User: How does a nanobody grip a surface that mixes greasy side chains, strand backbone and many carboxylates? The target is a DUF4265 domain-containing protein from Caldilineae.

Target: MSANAPENVHFKLTDDLWEAMAPLEGAAVTSLVIWDSSLVDESLEGPITDETRVYVDFELYLEDHILLELYGAAVLPDENSEALVGLDAIGEALSALAAEGAVIQEICADQEEGMVLVLTSESGASLFVAVTAWLQTTWDTLPEDEL

Starting nanobody: QVQLVESGGGLVQAGDSLRLSCAASGRTFSGNYMGWFRQALGKEREFVAVINLSSGDTYYTDSVKGRFTISRDNAKNTVYLQMNSLKPEDTAVYYCARNNGWVITPDGPRPIFGYWGQGTQVTVSS

Folding the sequences together gives this model.
Amino acid sequence: MSANAPENVHFKLTDDLWEAMAPLEGAAVTSLVIWDSSLVDESLEGPITDETRVYVDFELYLEDHILLELYGAAVLPDENSEALVGLDAIGEALSALAAEGAVIQEICADQEEGMVLVLTSESGASLFVAVTAWLQTTWDTLPEDEL
Amino acid sequence: QVQLVESGGGLVQAGDSLRLSCAASGRTFSGNYMGWFRQALGKEREFVAVINLSSGDTYYTDSVKGRFTISRDNAKNTVYLQMNSLKPEDTAVYYCARNNGWVITPDGPRPIFGYWGQGTQVTVSS
Repeated sequence: MSANAPENVHFKLTDDLWEAMAPLEGAAVTSLVIWDSSLVDESLEGPITDETRVYVDFELYLEDHILLELYGAAVLPDENSEALVGLDAIGEALSALAAEGAVIQEICADQEEGMVLVLTSESGASLFVAVTAWLQTTWDTLPEDEL
Repeated sequence: QVQLVESGGGLVQAGDSLRLSCAASGRTFSGNYMGWFRQALGKEREFVAVINLSSGDTYYTDSVKGRFTISRDNAKNTVYLQMNSLKPEDTAVYYCARNNGWVITPDGPRPIFGYWGQGTQVTVSS
């Protein structure tokens, strides 16, 4: 993922856009990649640690070759909780979800019309992904196939 | 921005040792893995060794196990590759790398290396 978000990303989940995206509810997450966030790197000065990171960029590889690129995303363990802090916490939570088969349970808007994805596993565990910007595109190869 | 600078390459004879260094500068946080890759003339770049900067855990490709050691000095933001018992087959440009991404797997995140140095030549004559 590049250091800057593409110019044609979405910032607000309008009714029309939600209607176009609603068919993704129930989609299986085939693979998941996180990156250093391109939207927040410019605000950091001085030493940064893994323990202070809140925002990451996502690539959600969905069935039917659909790719969701999420920018400046925070991961919440509960709808009303604080976001997870640190790459260890974020990575462990996402790996635990992936180990049981993750799906997009819901796509909704927060109070500022930002997109929130609710990811769930077969056991019923959920993570909330609050997204600053996003883009839907396609994938040809999975990240595991490329190493 | 992260910059990686390798040093310590050179021309040596089979059986010799070399120590490569990679100094990281810029932001101190970008990823929790650093490693070494190499590319011989006409071949694809291949993994050599990686270290988890937090845990100190190390991983090596089979052809270098027992001969190469990766280590870190977190105070200097530097990783090293100690290369012993060098063989002509080790001749390559050696690149330092640091991750900027993670593939999420059921067994935990695995690094994706997006920051690369310019490389240092290691030549081992027979």

Expert: It has to bury nonpolar surface while giving partners to polar groups that lose their water. The structures and effects discussed here are a model's predictions, plausible but unverified by experiment. Numbering runs sequentially along each chain, with no antibody scheme, and mutations are always in the binder.

User: Does F29W/I104A make this a better or a worse binder?

Expert: A far worse one, by prediction. In CDR1, W29 trades target I48 for D36, E42, R53 and L87. In CDR3, A104 keeps its backbone bond to target L32 but loses I34 and L94, plausibly leaving a hydrophobic patch underfilled. The starting sequence remains the working design.

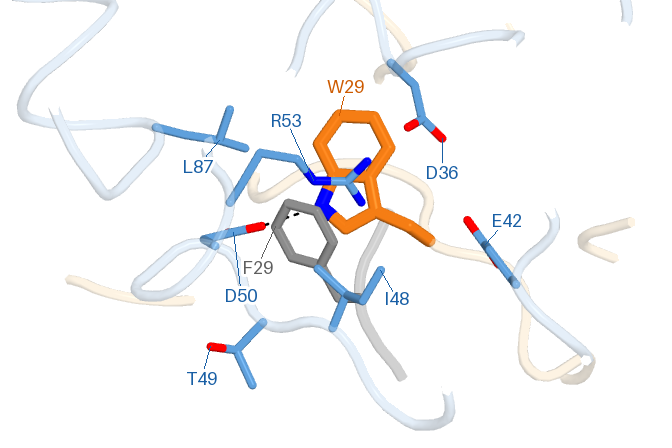
F29W near target D36, I48, R53 and L87, with the old side chain gray, the new one orange and target residues blue. Here and below, any dashes link polar atoms that lie close in one sampled model; only those that persist from model to model count as bonds in the text.

User: What's the verdict on V103L/I112L?

Expert: Neutral, with predicted binding about unchanged. These CDR3 leucines add contacts with target P143 and V33 respectively, and the pose shifts, but the extra packing brings no evident benefit. Neither is kept.

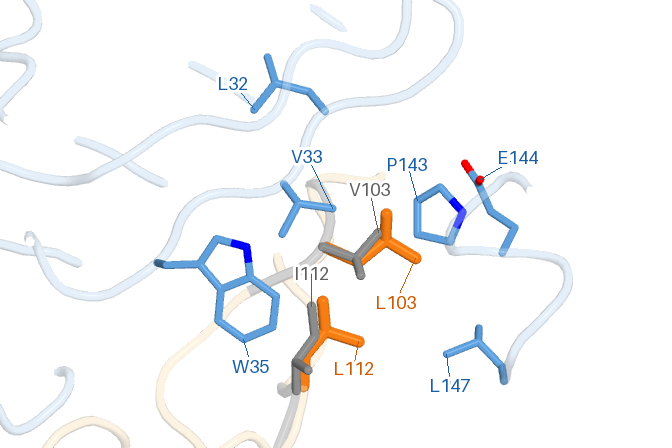
V103L/I112L beside target V33, W35, P143 and E144.

User: Is the N100D/I112S mutant stronger or weaker than the working design?

Expert: Weaker, the model predicts. In CDR3, D100 loses the backbone bond to target D36, perhaps because the two acids repel. Small, polar S112 gives up most of isoleucine's contact with target W35.

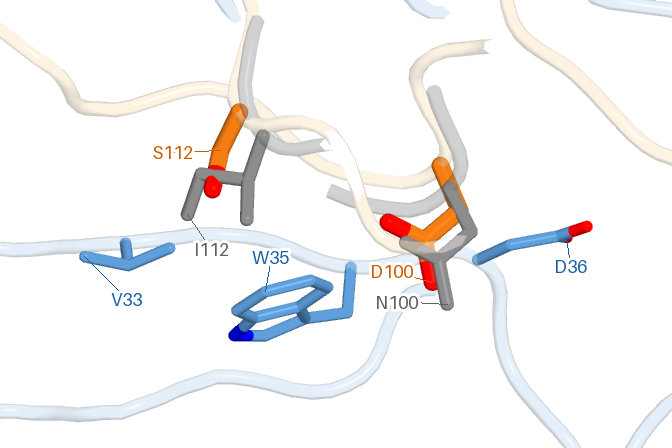
N100D/I112S with target V33, W35 and D36.

User: How does G101E/G108Y stack up against the working design?

Expert: Behind it in predicted binding. Both CDR3 glycines only graze the target. E101 now rests on target V33 and W35, while binder I112 loses W35, suggesting competition for that surface. Y108 still just brushes target S95.

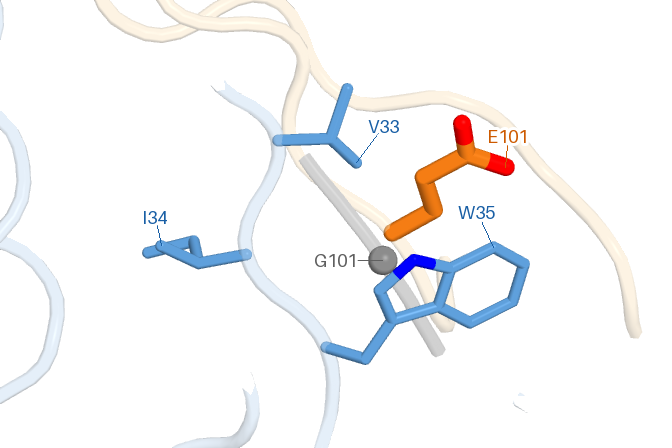
G101E against target V33, I34 and W35.

User: I'm tempted to drop W102Y/V103R. Would I miss a better binder?

Expert: Yes, it is predicted to bind better and becomes the working design. The pose shifts. In CDR3, Y102 gives up tryptophan's packing against target W35, keeps the backbone bond to I34 and adds a hydrogen bond to D88. Where valine touches only target E144, R103 also reaches V33 and P143 and forms a salt bridge with D145. Both seem suited to this acidic surface, though their contributions cannot be separated.

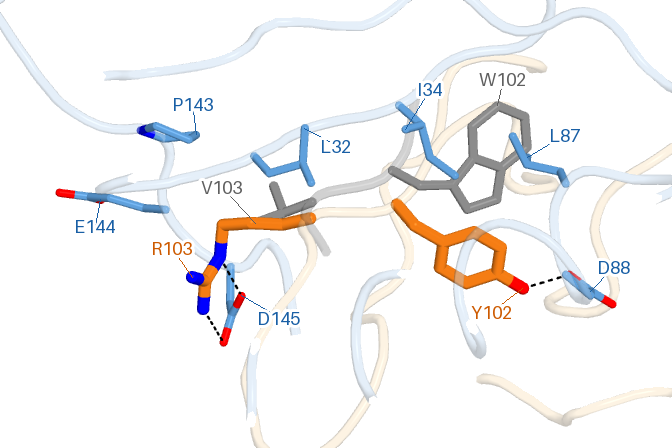
W102Y/V103R among target I34, D88, P143, E144 and D145.

User: What's the binding verdict on N100R/I112L?

Expert: Favorable, with stronger predicted binding, so both carry forward. R100 retains target W35 and the backbone pairing with D36, adding packing and another hydrogen bond to D36. L112 touches target V33, W35 and E146, just as isoleucine does in this pose. Binder Y59 also gains target L147, so the benefit may be spread out.

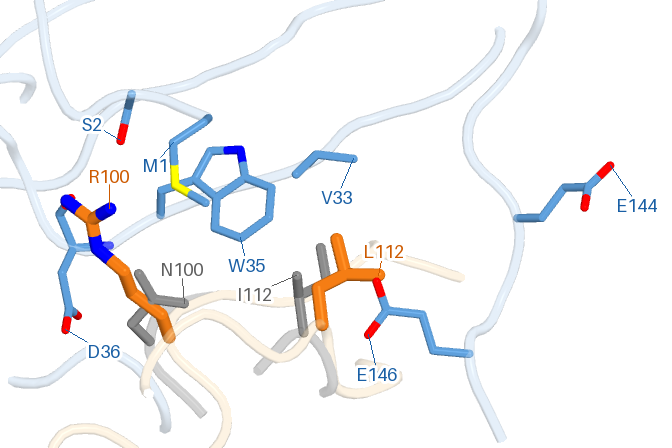
N100R/I112L with target V33, W35, D36 and E146.

User: Does R103D/P111A give a better or a worse binder?

Expert: A much worse one in the model. D103 loses the salt bridge to target D145 and puts negative charge near an acidic tail, which is probably unfavorable. A111, also in CDR3, loses proline's contact with target L147. The pose shifts, and binder V50 and Y59 let go of that leucine too.

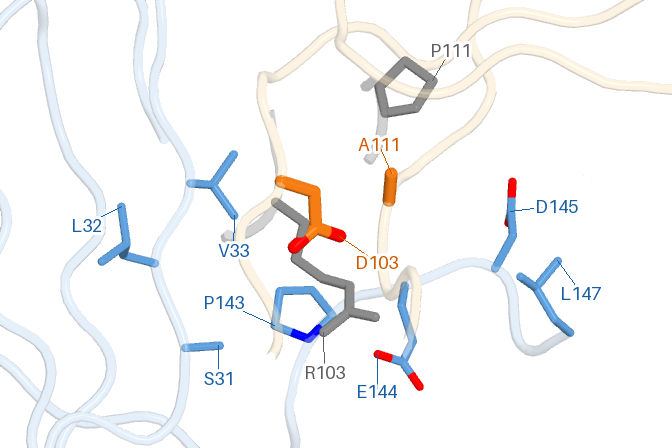
R103D/P111A near target V33, E144, D145 and L147.

User: And the verdict on G31A/F113Y?

Expert: Unfavorable, with far weaker binding expected. A31 in CDR1 hardly meets the target, like the glycine it replaces. Y113 in CDR3 keeps its backbone bond to target E146 but stops packing against it. Binder V50 and Y59 lose target L147, and binder R27 approaches the like-charged target R53, so these small additions may act indirectly.

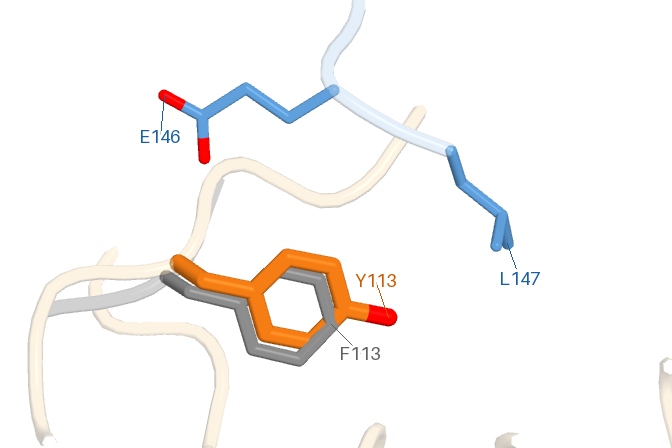
F113Y beside target E146 and L147.

User: Is Y102H/P106L stronger or weaker than the working design?

Expert: Far weaker, by prediction. H102 keeps the backbone bond to target I34 but loses L87 and D88, probably for lack of tyrosine's reach. Further along CDR3, L106 touches target A99, whereas proline also covers A98. Binder N32 loses its hydrogen bond to target D88 as well.

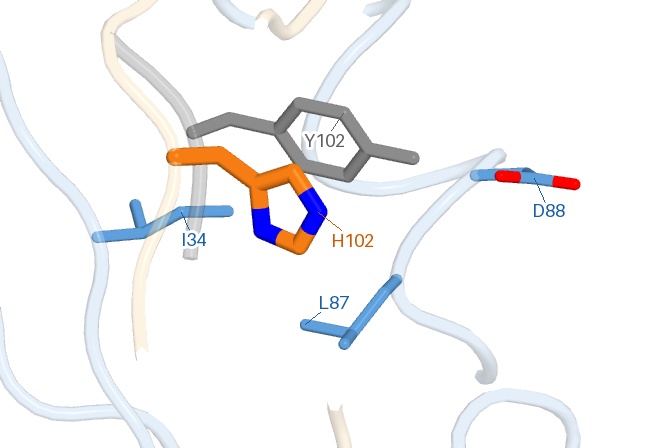
Y102H with target I34, L87 and D88.

User: How does T28S/R100G compare?

Expert: Roughly level in modelled binding, so the working design stands. Position 28 in CDR1 only skims target I48 either way. G100 sheds arginine's side-chain contacts with target W35 and D36 but preserves the backbone pairing, suggesting that the backbone matters more here.

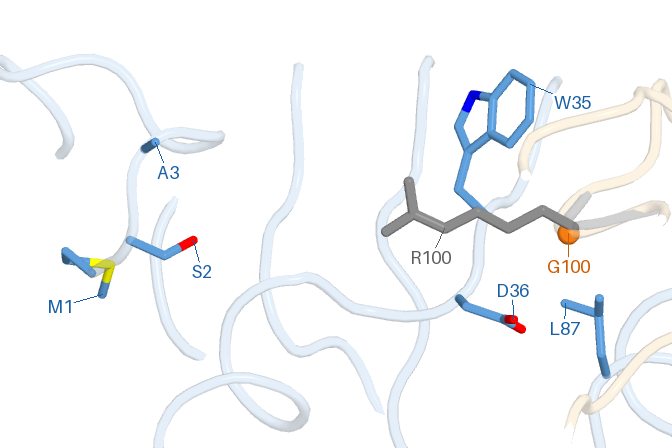
R100G near target W35 and D36.

User: Would dropping N32Y/I104F mean missing a better binder?

Expert: No, drop it; predicted binding declines. In CDR1, Y32 loses asparagine's hydrogen bond to target D88, and binder Y102 loses that partner too. F104 retains all of isoleucine's partners, so the disruption around target D88 is the more visible explanation.

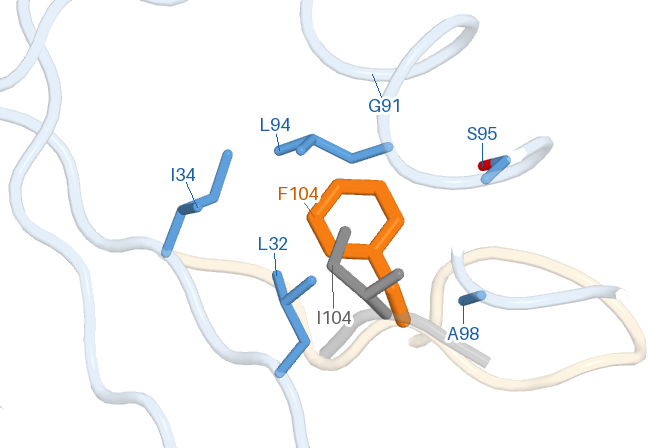
I104F among target L32, I34, G91, L94 and S95.

User: What's the binding verdict on F29H/P111F?

Expert: Strongly unfavorable, by prediction. In the working design, F29 shares a backbone bond with target D50, and P111 lies against target L147. The model cannot place this mutant reliably, so its contacts offer no explanation.

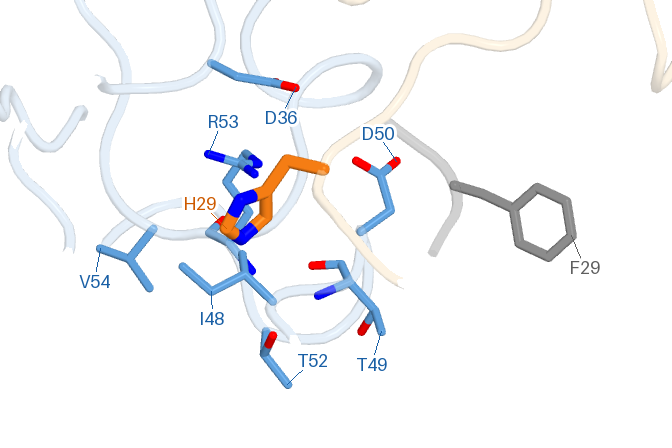
F29H laid onto the earlier design's pose, near target I48, D50 and R53.

User: Is the binder better or worse with R103Y/P106Y?

Expert: Predicted to be far worse. Y103 touches target S31 and P143, but a neutral ring cannot replace arginine's salt bridge to D145. Y106 loses target A98, as leucine does, hinting that compact proline fits this helix better.

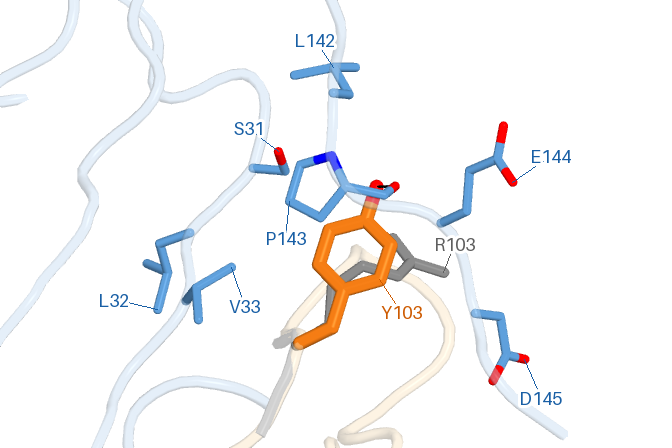
R103Y beside target S31, P143 and D145.

User: What's the verdict on F29S/N32S?

Expert: Favorable: computed binding improves, and both join the working design. S29 gives up the backbone bond to target D50 and finds no lasting partner, while S32 preserves the hydrogen bond to target D88. Binder R27 gains packing against target I48. Smaller side chains may let CDR1 settle better, but the contacts do not clearly explain the gain.

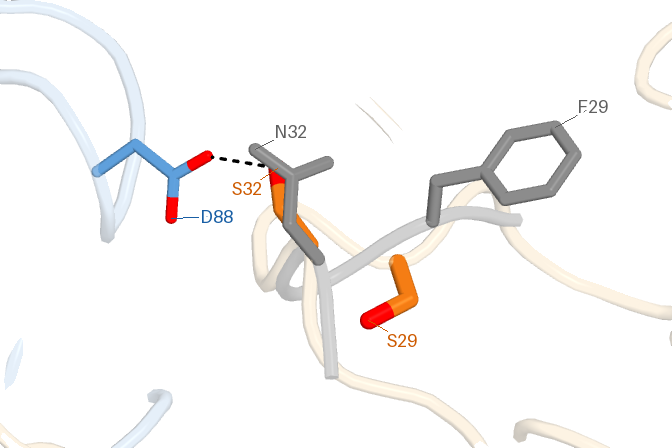
F29S/N32S with target D88.

User: Is R100V/I104W stronger or weaker than that design?

Expert: Much weaker in the prediction, with no dependable bound arrangement. R100 and I104 normally pair with the target backbone at D36 and L32. Tryptophan may be too large for isoleucine's place between strand and helix, though valine could also contribute.

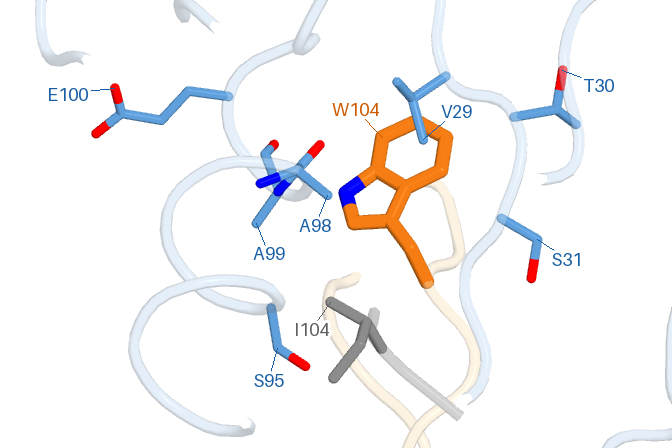
I104W with target V29, S31, S95 and A98.

User: How does S32K/I104M stack up?

Expert: Behind the working design in expected binding. K32 turns the hydrogen bond to target D88 into a salt bridge, and M104 keeps isoleucine's partners. Despite other new CDR1 contacts, binder S30 loses target D36, and binder S30 and Y102 both lose target L87. Those losses may outweigh the charge pairing.

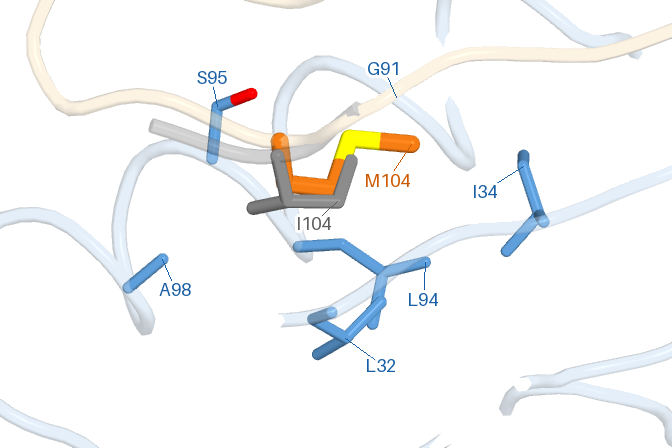
I104M among target L32, I34, L94 and S95.

User: Would I miss a better binder by dropping T105G/L112F?

Expert: No, predicted binding falls sharply. In CDR3, G105 loses threonine's backbone bond to target S95 and may loosen the loop. F112 adds target P143 and E144, but binder R103 loses the latter, possibly through crowding.

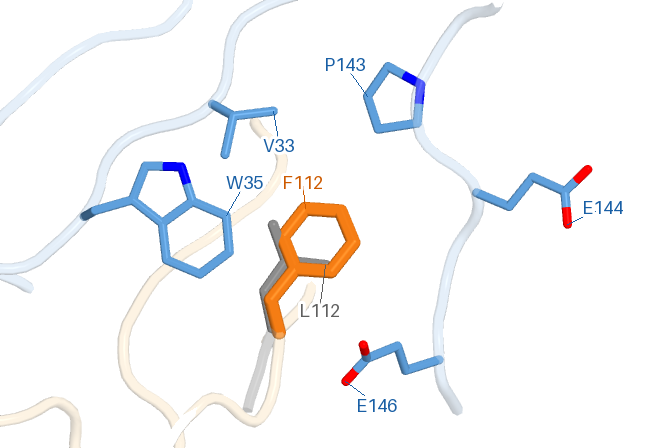
L112F against target V33, W35, P143, E144 and E146.

User: What's the binding verdict on G101W/P111V?

Expert: Unfavorable, with far weaker modelled binding. G101 lightly touches target I34, W35 and L87, where tryptophan may not fit, and valine replaces the proline resting on target L147. With no trustworthy pose for the mutant, the cause stays uncertain.

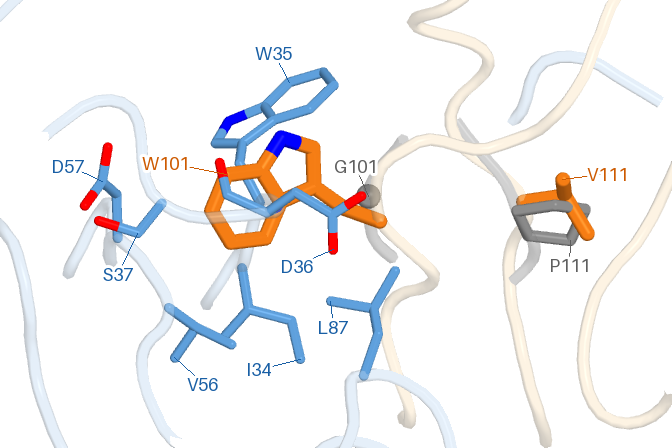
G101W/P111V laid onto the earlier design's pose, near target I34, W35 and L87.

User: Which design comes out best overall?

Expert: The one carrying F29S/N32S/N100R/W102Y/V103R/I112L. It is predicted to bind far better than the start, with a confidently modelled interface.

Final nanobody: QVQLVESGGGLVQAGDSLRLSCAASGRTSSGSYMGWFRQALGKEREFVAVINLSSGDTYYTDSVKGRFTISRDNAKNTVYLQMNSLKPEDTAVYYCARNRGYRITPDGPRPLFGYWGQGTQVTVSS

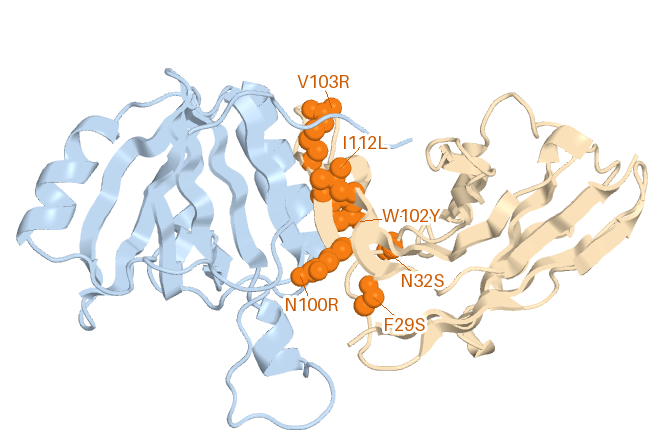
The whole final complex, with the target pale blue, the binder pale orange and side chains that differ from the start as orange spheres.

User: So what does this target want from a binder?

Expert: The predictions favor a CDR3 that pairs its backbone at 100, 102 and 104 with target D36, I34 and L32. Since mutations come in pairs, individual side-chain preferences are inferences. Position 100 appears to accept arginine or glycine. Tyrosine suits 102, reaching target D88, arginine suits 103, meeting target D145, and isoleucine at 104 fits among target L32, I34 and L94.

Around that core, the model favors binder T105 and P106 against the helix, and P111, L112 and F113 covering target W35 and the tail ending in L147. In CDR1, it favors serine at 29 together with a small hydrogen-bonding residue at 32 facing target D88. The predictions argue against acids at binder 100 or 103, bulk at 101, shrinking or enlarging I104, and replacing the prolines at 106 and 111. New contacts seem a poor bargain when they cost these anchors.